Biochemist: The target is an acyl carrier protein from Actinomycetes.

Target sequence: MPESTTGLRERVTGIISDQFDVPSERIRPEATFADLDLDSLALIELAAVLEEELDVQVTDQSVTMNDTLGKVLELLEAKGAAS

Starting minibinder: SSEAKELRKLHKRLKKMRPILLRRLRRKFAGNEKEEVLRIIDLIMEELSKKLKKVEEFLENGEDISKEELEELKENIIKFKEILEELKKEVENN

Co-folded model of the target and the binder:
Amino acid sequence: MPESTTGLRERVTGIISDQFDVPSERIRPEATFADLDLDSLALIELAAVLEEELDVQVTDQSVTMNDTLGKVLELLEAKGAAS
Amino acid sequence: SSEAKELRKLHKRLKKMRPILLRRLRRKFAGNEKEEVLRIIDLIMEELSKKLKKVEEFLENGEDISKEELEELKENIIKFKEILEELKKEVENN
């Protein structure tokens, strides 16, 4: 079952839910990280976990609390994580 | 208060967060990304300093979180900052 973009969203949702104890129903592409109660330290930690779990390199920490999960998914897709 | 909640969350997560962040920094340093490593160290240290200031304010006010938890959190923040300062020097010298 190919789950390119959907699979990436589900994996990232699971990482956020498990790592930061955020209910899955709150983790939507239009939600900002501030909406999920994640601060800048949590975002730095999230980047580290994503690199390890998805075997990608996150070389720029330009994502802020006011950015959305959708933006992160786009960045990860650009790095080839969805393939 | 919501600030007390955030400090409790940090207290619970800080020990787990430290090896995760240090491992990322070491991987990037080994990958010859010196400028990125220094930038991430500075970001982490800046955020830790902000948290330390909040901890010190709560120690003076004695609100929703015990002094024992606040002192432990303070010690852990300071220790992590010291480790990051040592790593930063190592990166700058190589």

Structural biologist: All the structures and binding effects here are computed, and only experiments could confirm them.

Biochemist: What does E6F/R23N/K51L do to the starting binder?

Structural biologist: It gives a predicted loss. Binder R23 gives up its salt bridge to target E52, and L51 keeps neither the lysine's bridge to target D39 nor its contact with L41. Removing E6 from beside target D39 should ease repulsion, but the lost charge pairs probably matter more. The starting design remains the baseline.

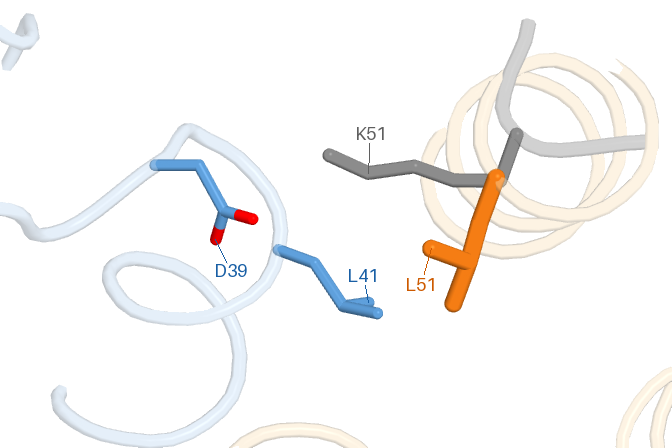
K51L beside target D39 and L41, with the old side chain gray, the new one orange and target residues blue. Dashes in these pictures mark polar contacts in a single prediction; only those that persist from model to model count as bonds in the text.

Biochemist: How about L21T/E36S?

Structural biologist: That design is expected to be a weaker binder. L21, on the binder's first helix, rests against target I44, whereas the smaller, polar threonine hydrogen-bonds to target E45. S36 only grazes the target. The binder repositions, forming new salt bridges but losing its contacts from I20 to target V49 and R23 to target E52, apparently a poor trade.

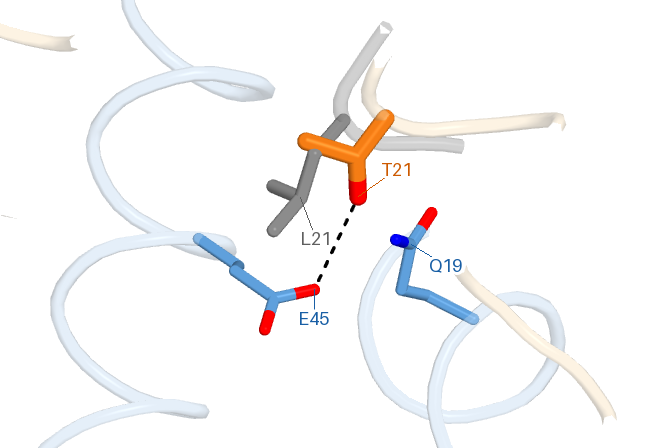
L21T with target Q19 and E45, the old binder overlaid on the new pose.

Biochemist: And K28F/E47R?

Structural biologist: The predicted loss is large. In the baseline, K28 pairs with target E51, and E47 on the second helix lies against target S40 and L41. The edited binder cannot be placed reliably, so I can't say whether removing that charge pair or introducing the long arginine is responsible.

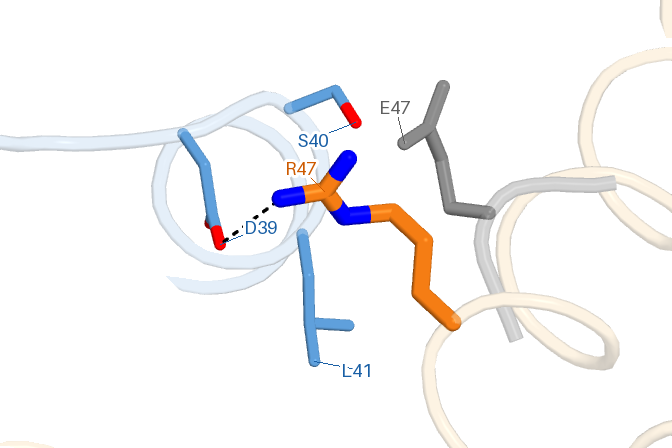
E47R near target D39, S40 and L41.

Biochemist: What happens with L10N/R13L/E36D?

Structural biologist: Binding is predicted to weaken. Leucine at 13 still meets target F20 but cannot reproduce the arginine's salt bridge to target E45, a plausible cause. N10 and D36 lose contacts that were already faint, while binder M17 moves from target L41 toward F20 and V49.

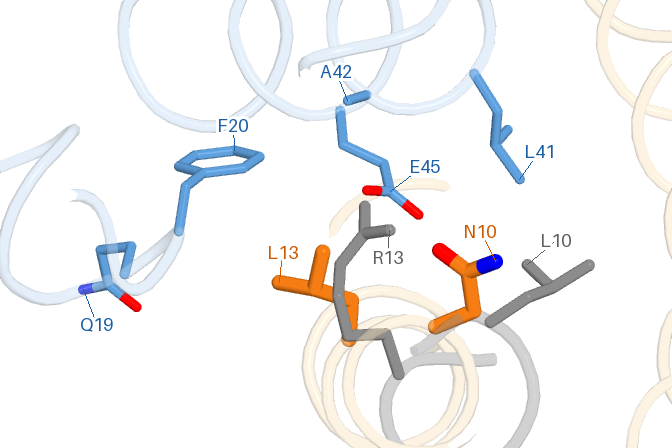
R13L and L10N with target F20, L41 and E45.

Biochemist: Where does L10M/R23L/R24I land?

Structural biologist: It is expected to be a much weaker binder. R23's bridge to target E52 goes, as do R24's bridge to target E51 and hydrogen bond to the V58 backbone. I24 touches only target A48, M10 finds no partner, and the binder settles differently. Stripping neighboring positive charges from opposite this acidic patch may be too much at once.

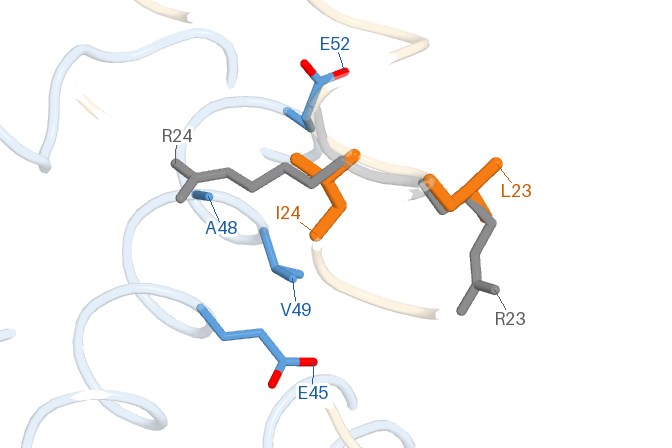
R24I and R23L near target A48, V49 and E52, the old binder overlaid on the new pose.

Biochemist: What about E6Q/I44L?

Structural biologist: Predicted binding is essentially unchanged. Glutamine removes the negative charge near target D39, and leucine preserves the hydrophobic contact between binder position 44 and the target's own I44. Binder R27 also pairs with target E51, without any net benefit, so the baseline stays.

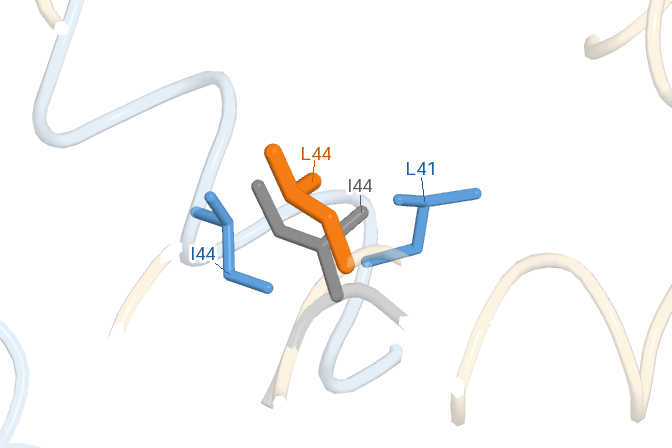
I44L next to target L41 and I44.

Biochemist: Does E36T/I40S change anything?

Structural biologist: It comes out about even in the predictions. Both second-helix positions merely brush the target before and after, which may explain the tolerance. Binder L43 picks up target I44 and R27 picks up target E51, while R24 loses touch with target A47.

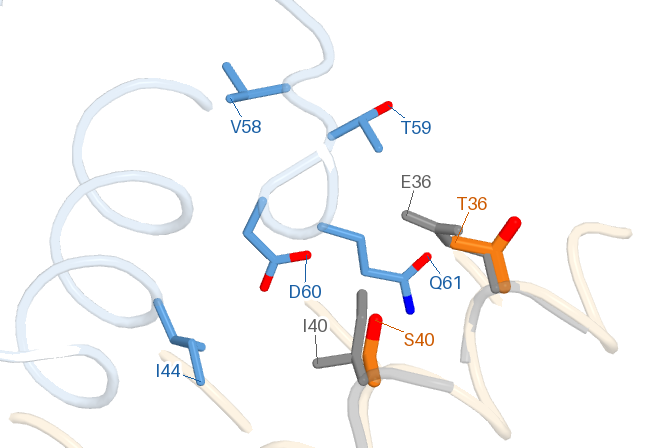
E36T and I40S with target I44, D60 and Q61.

Biochemist: How does R13K/R39H/I44A fare?

Structural biologist: There is a large predicted loss. K13 keeps the positive charge and still touches target E45, yet loses the salt bridge and the contact with target F20. A44 hardly reaches target I44, and binder E47 ends up near the like-charged target D39. H39 retains target Q61, so I suspect the shorter side chains at 13 and 44.

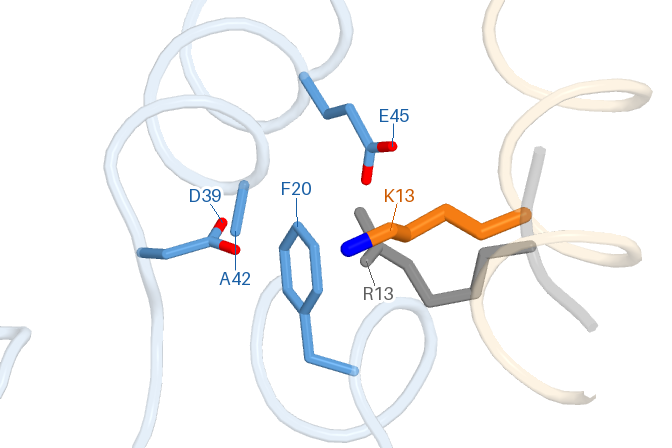
R13K among target F20, D39, A42 and E45.

Biochemist: What do you see for E33K/E36M/L48F?

Structural biologist: Neither a gain nor a loss is predicted. The binder docks in a different arrangement, with loop residue K33 bridging to target E53, M36 against target V49 and E52, and F48 against target L41. All were marginal positions before, but their new contacts don't displace the baseline.

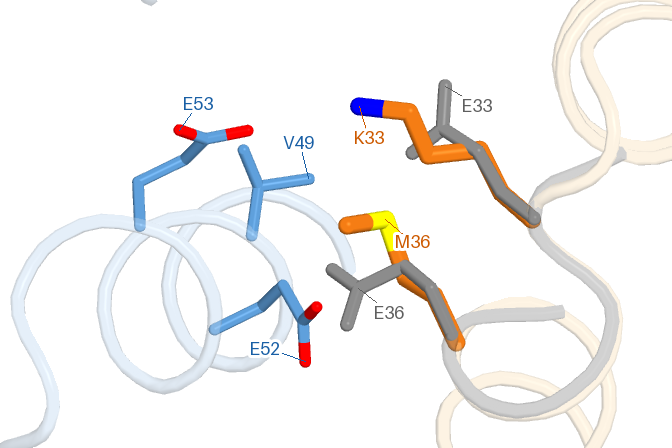
E36M and E33K with target V49, E52 and E53, the old binder overlaid on the new pose.

Biochemist: And I40F/L48M?

Structural biologist: This one is expected to be a weaker binder. F40 loses the isoleucine's light touch on target I44, while M48 makes fuller contact with target L41 than leucine does. Those small changes don't explain the result.

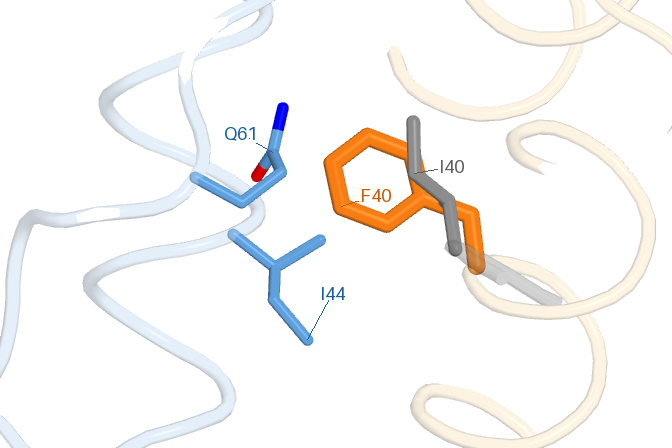
I40F near target I44 and Q61.

Biochemist: What comes of E6A/E47Q?

Structural biologist: A predicted gain, and it becomes the baseline. Alanine removes the negative charge near target D39, while neutral Q47 maintains contact with target L41. Binder R13 now lies along target E45, and M17 exchanges target L41 for Q19 and F20. Shedding acidic groups plausibly suits this acidic target, although E6Q brought no gain in its design and neither edit appears alone.

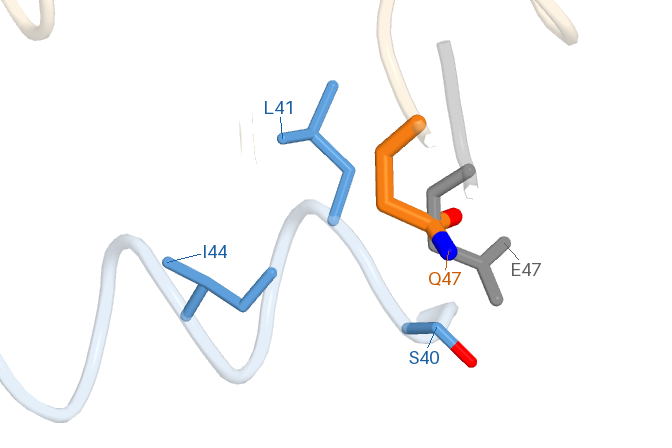
E47Q beside target S40, L41 and I44.

Biochemist: On that baseline, what does K16R/R24V do?

Structural biologist: Predicted binding holds level, and neither edit is kept. V24 retains target A48 but gives up the arginine's links to target E51, D60 and the V58 backbone. Meanwhile R16 lies more fully against target Q19, and binder K28 and E36 hydrogen-bond to target T59. These may compensate, so R24 is replaceable in at least this setting.

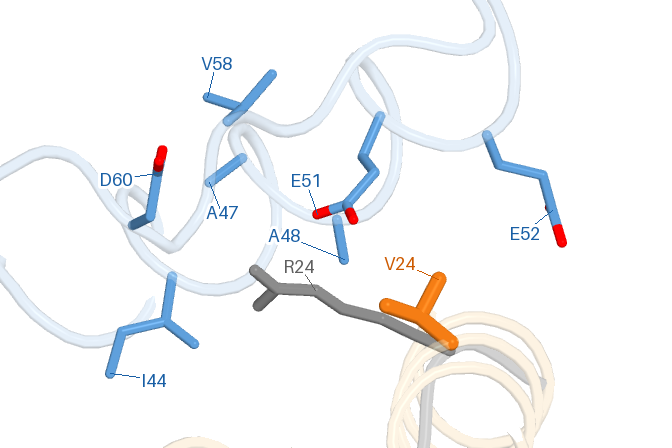
R24V with target A48, E51, V58 and D60.

Biochemist: How about M17I/K51I?

Structural biologist: That design is expected to be a far weaker binder. The flexible M17 spans target Q19, F20, E45 and V49, whereas the shorter, branched isoleucine reaches only E45. I51 loses the salt bridge to target D39, as L51 did, and binder R27 lets go of target E52. Either edit could account for much of the drop.

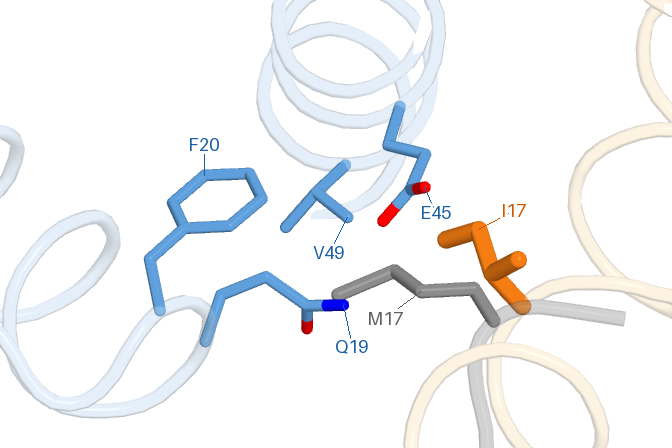
M17I among target Q19, F20, E45 and V49.

Biochemist: What is the result for K5E/K12R/K16R?

Structural biologist: It is expected to be a stronger binder, so all three edits enter the baseline. R12 preserves the lysine's salt bridge to target D21, and R16 turns a glancing contact with target Q19 into a hydrogen bond, though M17 leaves Q19. Position 5 stays clear of the target. Arginine's reach and extra hydrogen-bond donors may help, but no edit is isolated.

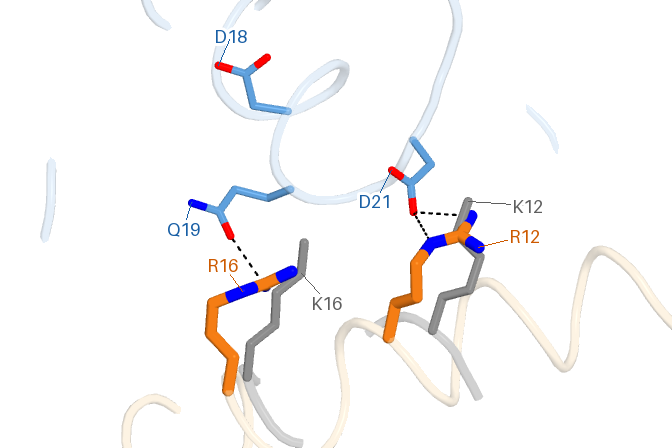
K16R and K12R with target D18, Q19 and D21.

Biochemist: And L14W/L21H?

Structural biologist: The predictions show a large loss. W14 hydrogen-bonds to target E45, which the leucine only skims, but H21 abandons L21's contacts with target I44 and E45. The binder shifts, and K9 releases target D21. As with threonine, a polar residue at 21 seems ill suited to I44, though the bulky tryptophan may contribute.

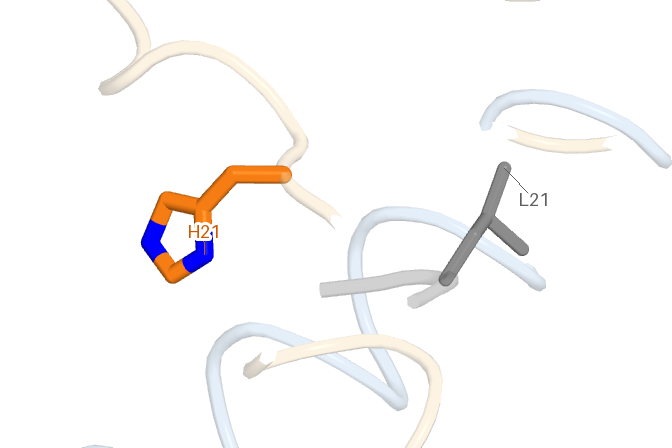
L21H, the old binder overlaid on the new pose, with no target residue close enough to draw.

Biochemist: What does L43I/L48K give?

Structural biologist: A predicted loss. I43 keeps target I44 and adds L41, but K48 loses the leucine's slight contact with that same L41. Farther away, binder R12 loses its bridge to target D21 as K9 forms one, and binder E36 approaches the like-charged target D60. The cost may be indirect.

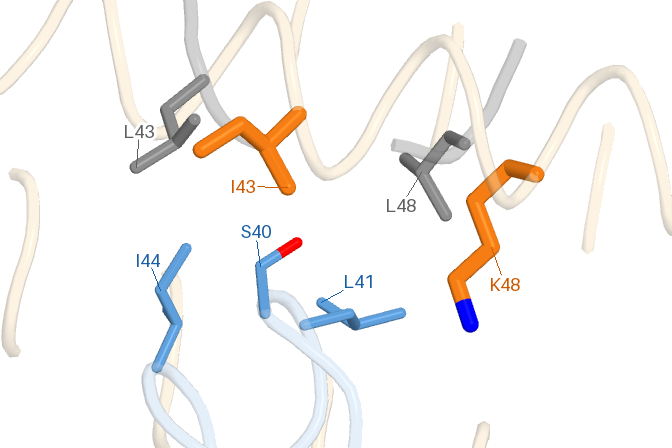
L43I and L48K near target S40, L41 and I44.

Biochemist: How does R13N/R16W/M17D turn out?

Structural biologist: It is expected to be a much weaker binder, with no dependable placement on the target. The edits replace the side chains that cover target F20 and V49, bridge to E45 and hydrogen-bond to Q19. Aspartate at 17 would also bring a negative charge toward target E45, though that is inference from the baseline.

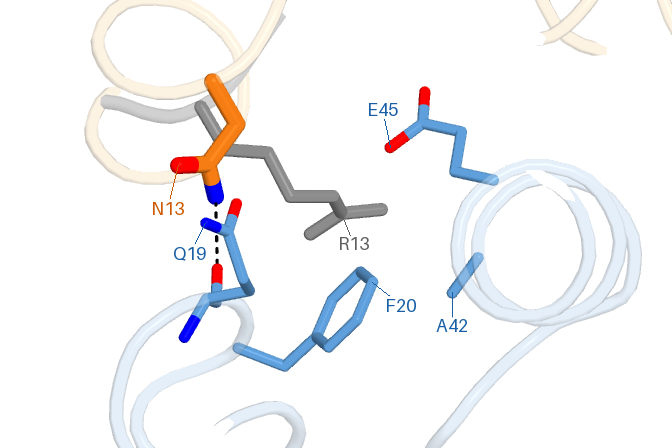
R13N with target Q19, F20, A42 and E45.

Biochemist: What about K9H/R27K/E36N?

Structural biologist: Weaker binding is predicted. H9 still touches target D21 but lacks the lysine's hydrogen bond to its backbone. K27, although positive, doesn't maintain the arginine's salt bridges to target E51 and E52. Position 36 has little contact to lose, so the other edits are the likelier causes.

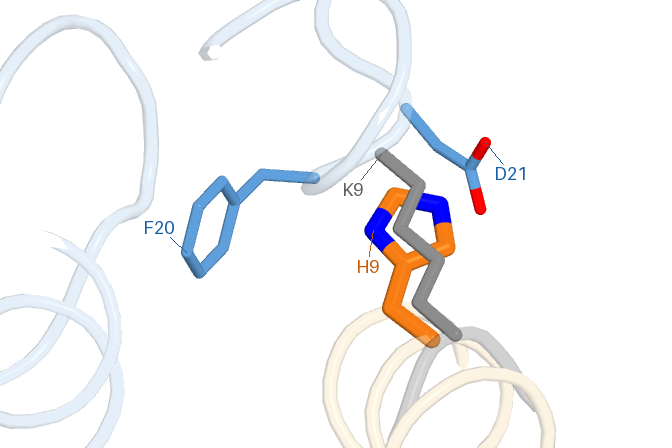
K9H beside target F20 and D21.

Biochemist: And L10W/I40K?

Structural biologist: The result is a predicted loss. Locally it looks attractive, with W10 against target L41 and K40 touching target I44 while pairing with D60. But binder K9 loses its hydrogen bond to the target D21 backbone, R16's bond moves to the backbone of target Q19, and R27 releases target E52. The larger side chains may disturb the existing fit.

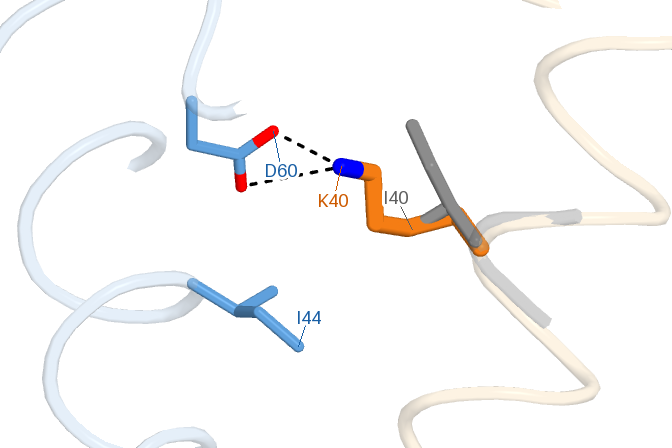
I40K with target I44 and D60.

Biochemist: Which design is best overall?

Structural biologist: The one carrying K5E/E6A/K12R/K16R/E47Q. It has a confidently modelled interface and is expected to be a much stronger binder than the starting design.

Final sequence: SSEAEALRKLHRRLKRMRPILLRRLRRKFAGNEKEEVLRIIDLIMEQLSKKLKKVEEFLENGEDISKEELEELKENIIKFKEILEELKKEVENN

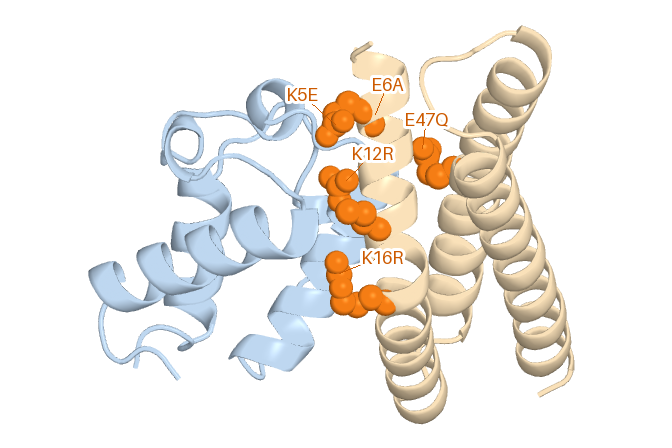
The whole final complex, with the target pale blue, the binder pale orange and side chains that differ from the start as orange spheres.

Biochemist: So what does this target want from a binder?

Structural biologist: The predictions favor a hydrophobic center ringed by long, positive side chains, though edits always come in groups, so individual roles are inferred. Binder M17, I20, L21, L43 and I44 cover the target's F20, I44, A48 and V49. Leucine is tolerated at binder position 44.

Around them, binder K9 and R12 engage target D21, R13 engages target F20 and E45, and R16 hydrogen-bonds to target Q19. Binder R23, R24 and R27 serve target E51 and E52, with R24 the one replaced without net cost. Binder K51 pairs with target D39, and R39 rests against target Q61.

The predictions also favor neutral residues at binder positions 6 and 47, alanine and glutamine here. They argue against polar residues at 21, shorter ones at 17 or 44, removing the charge at 23 or 51, and assuming lysine can replace arginine at 13 or 27.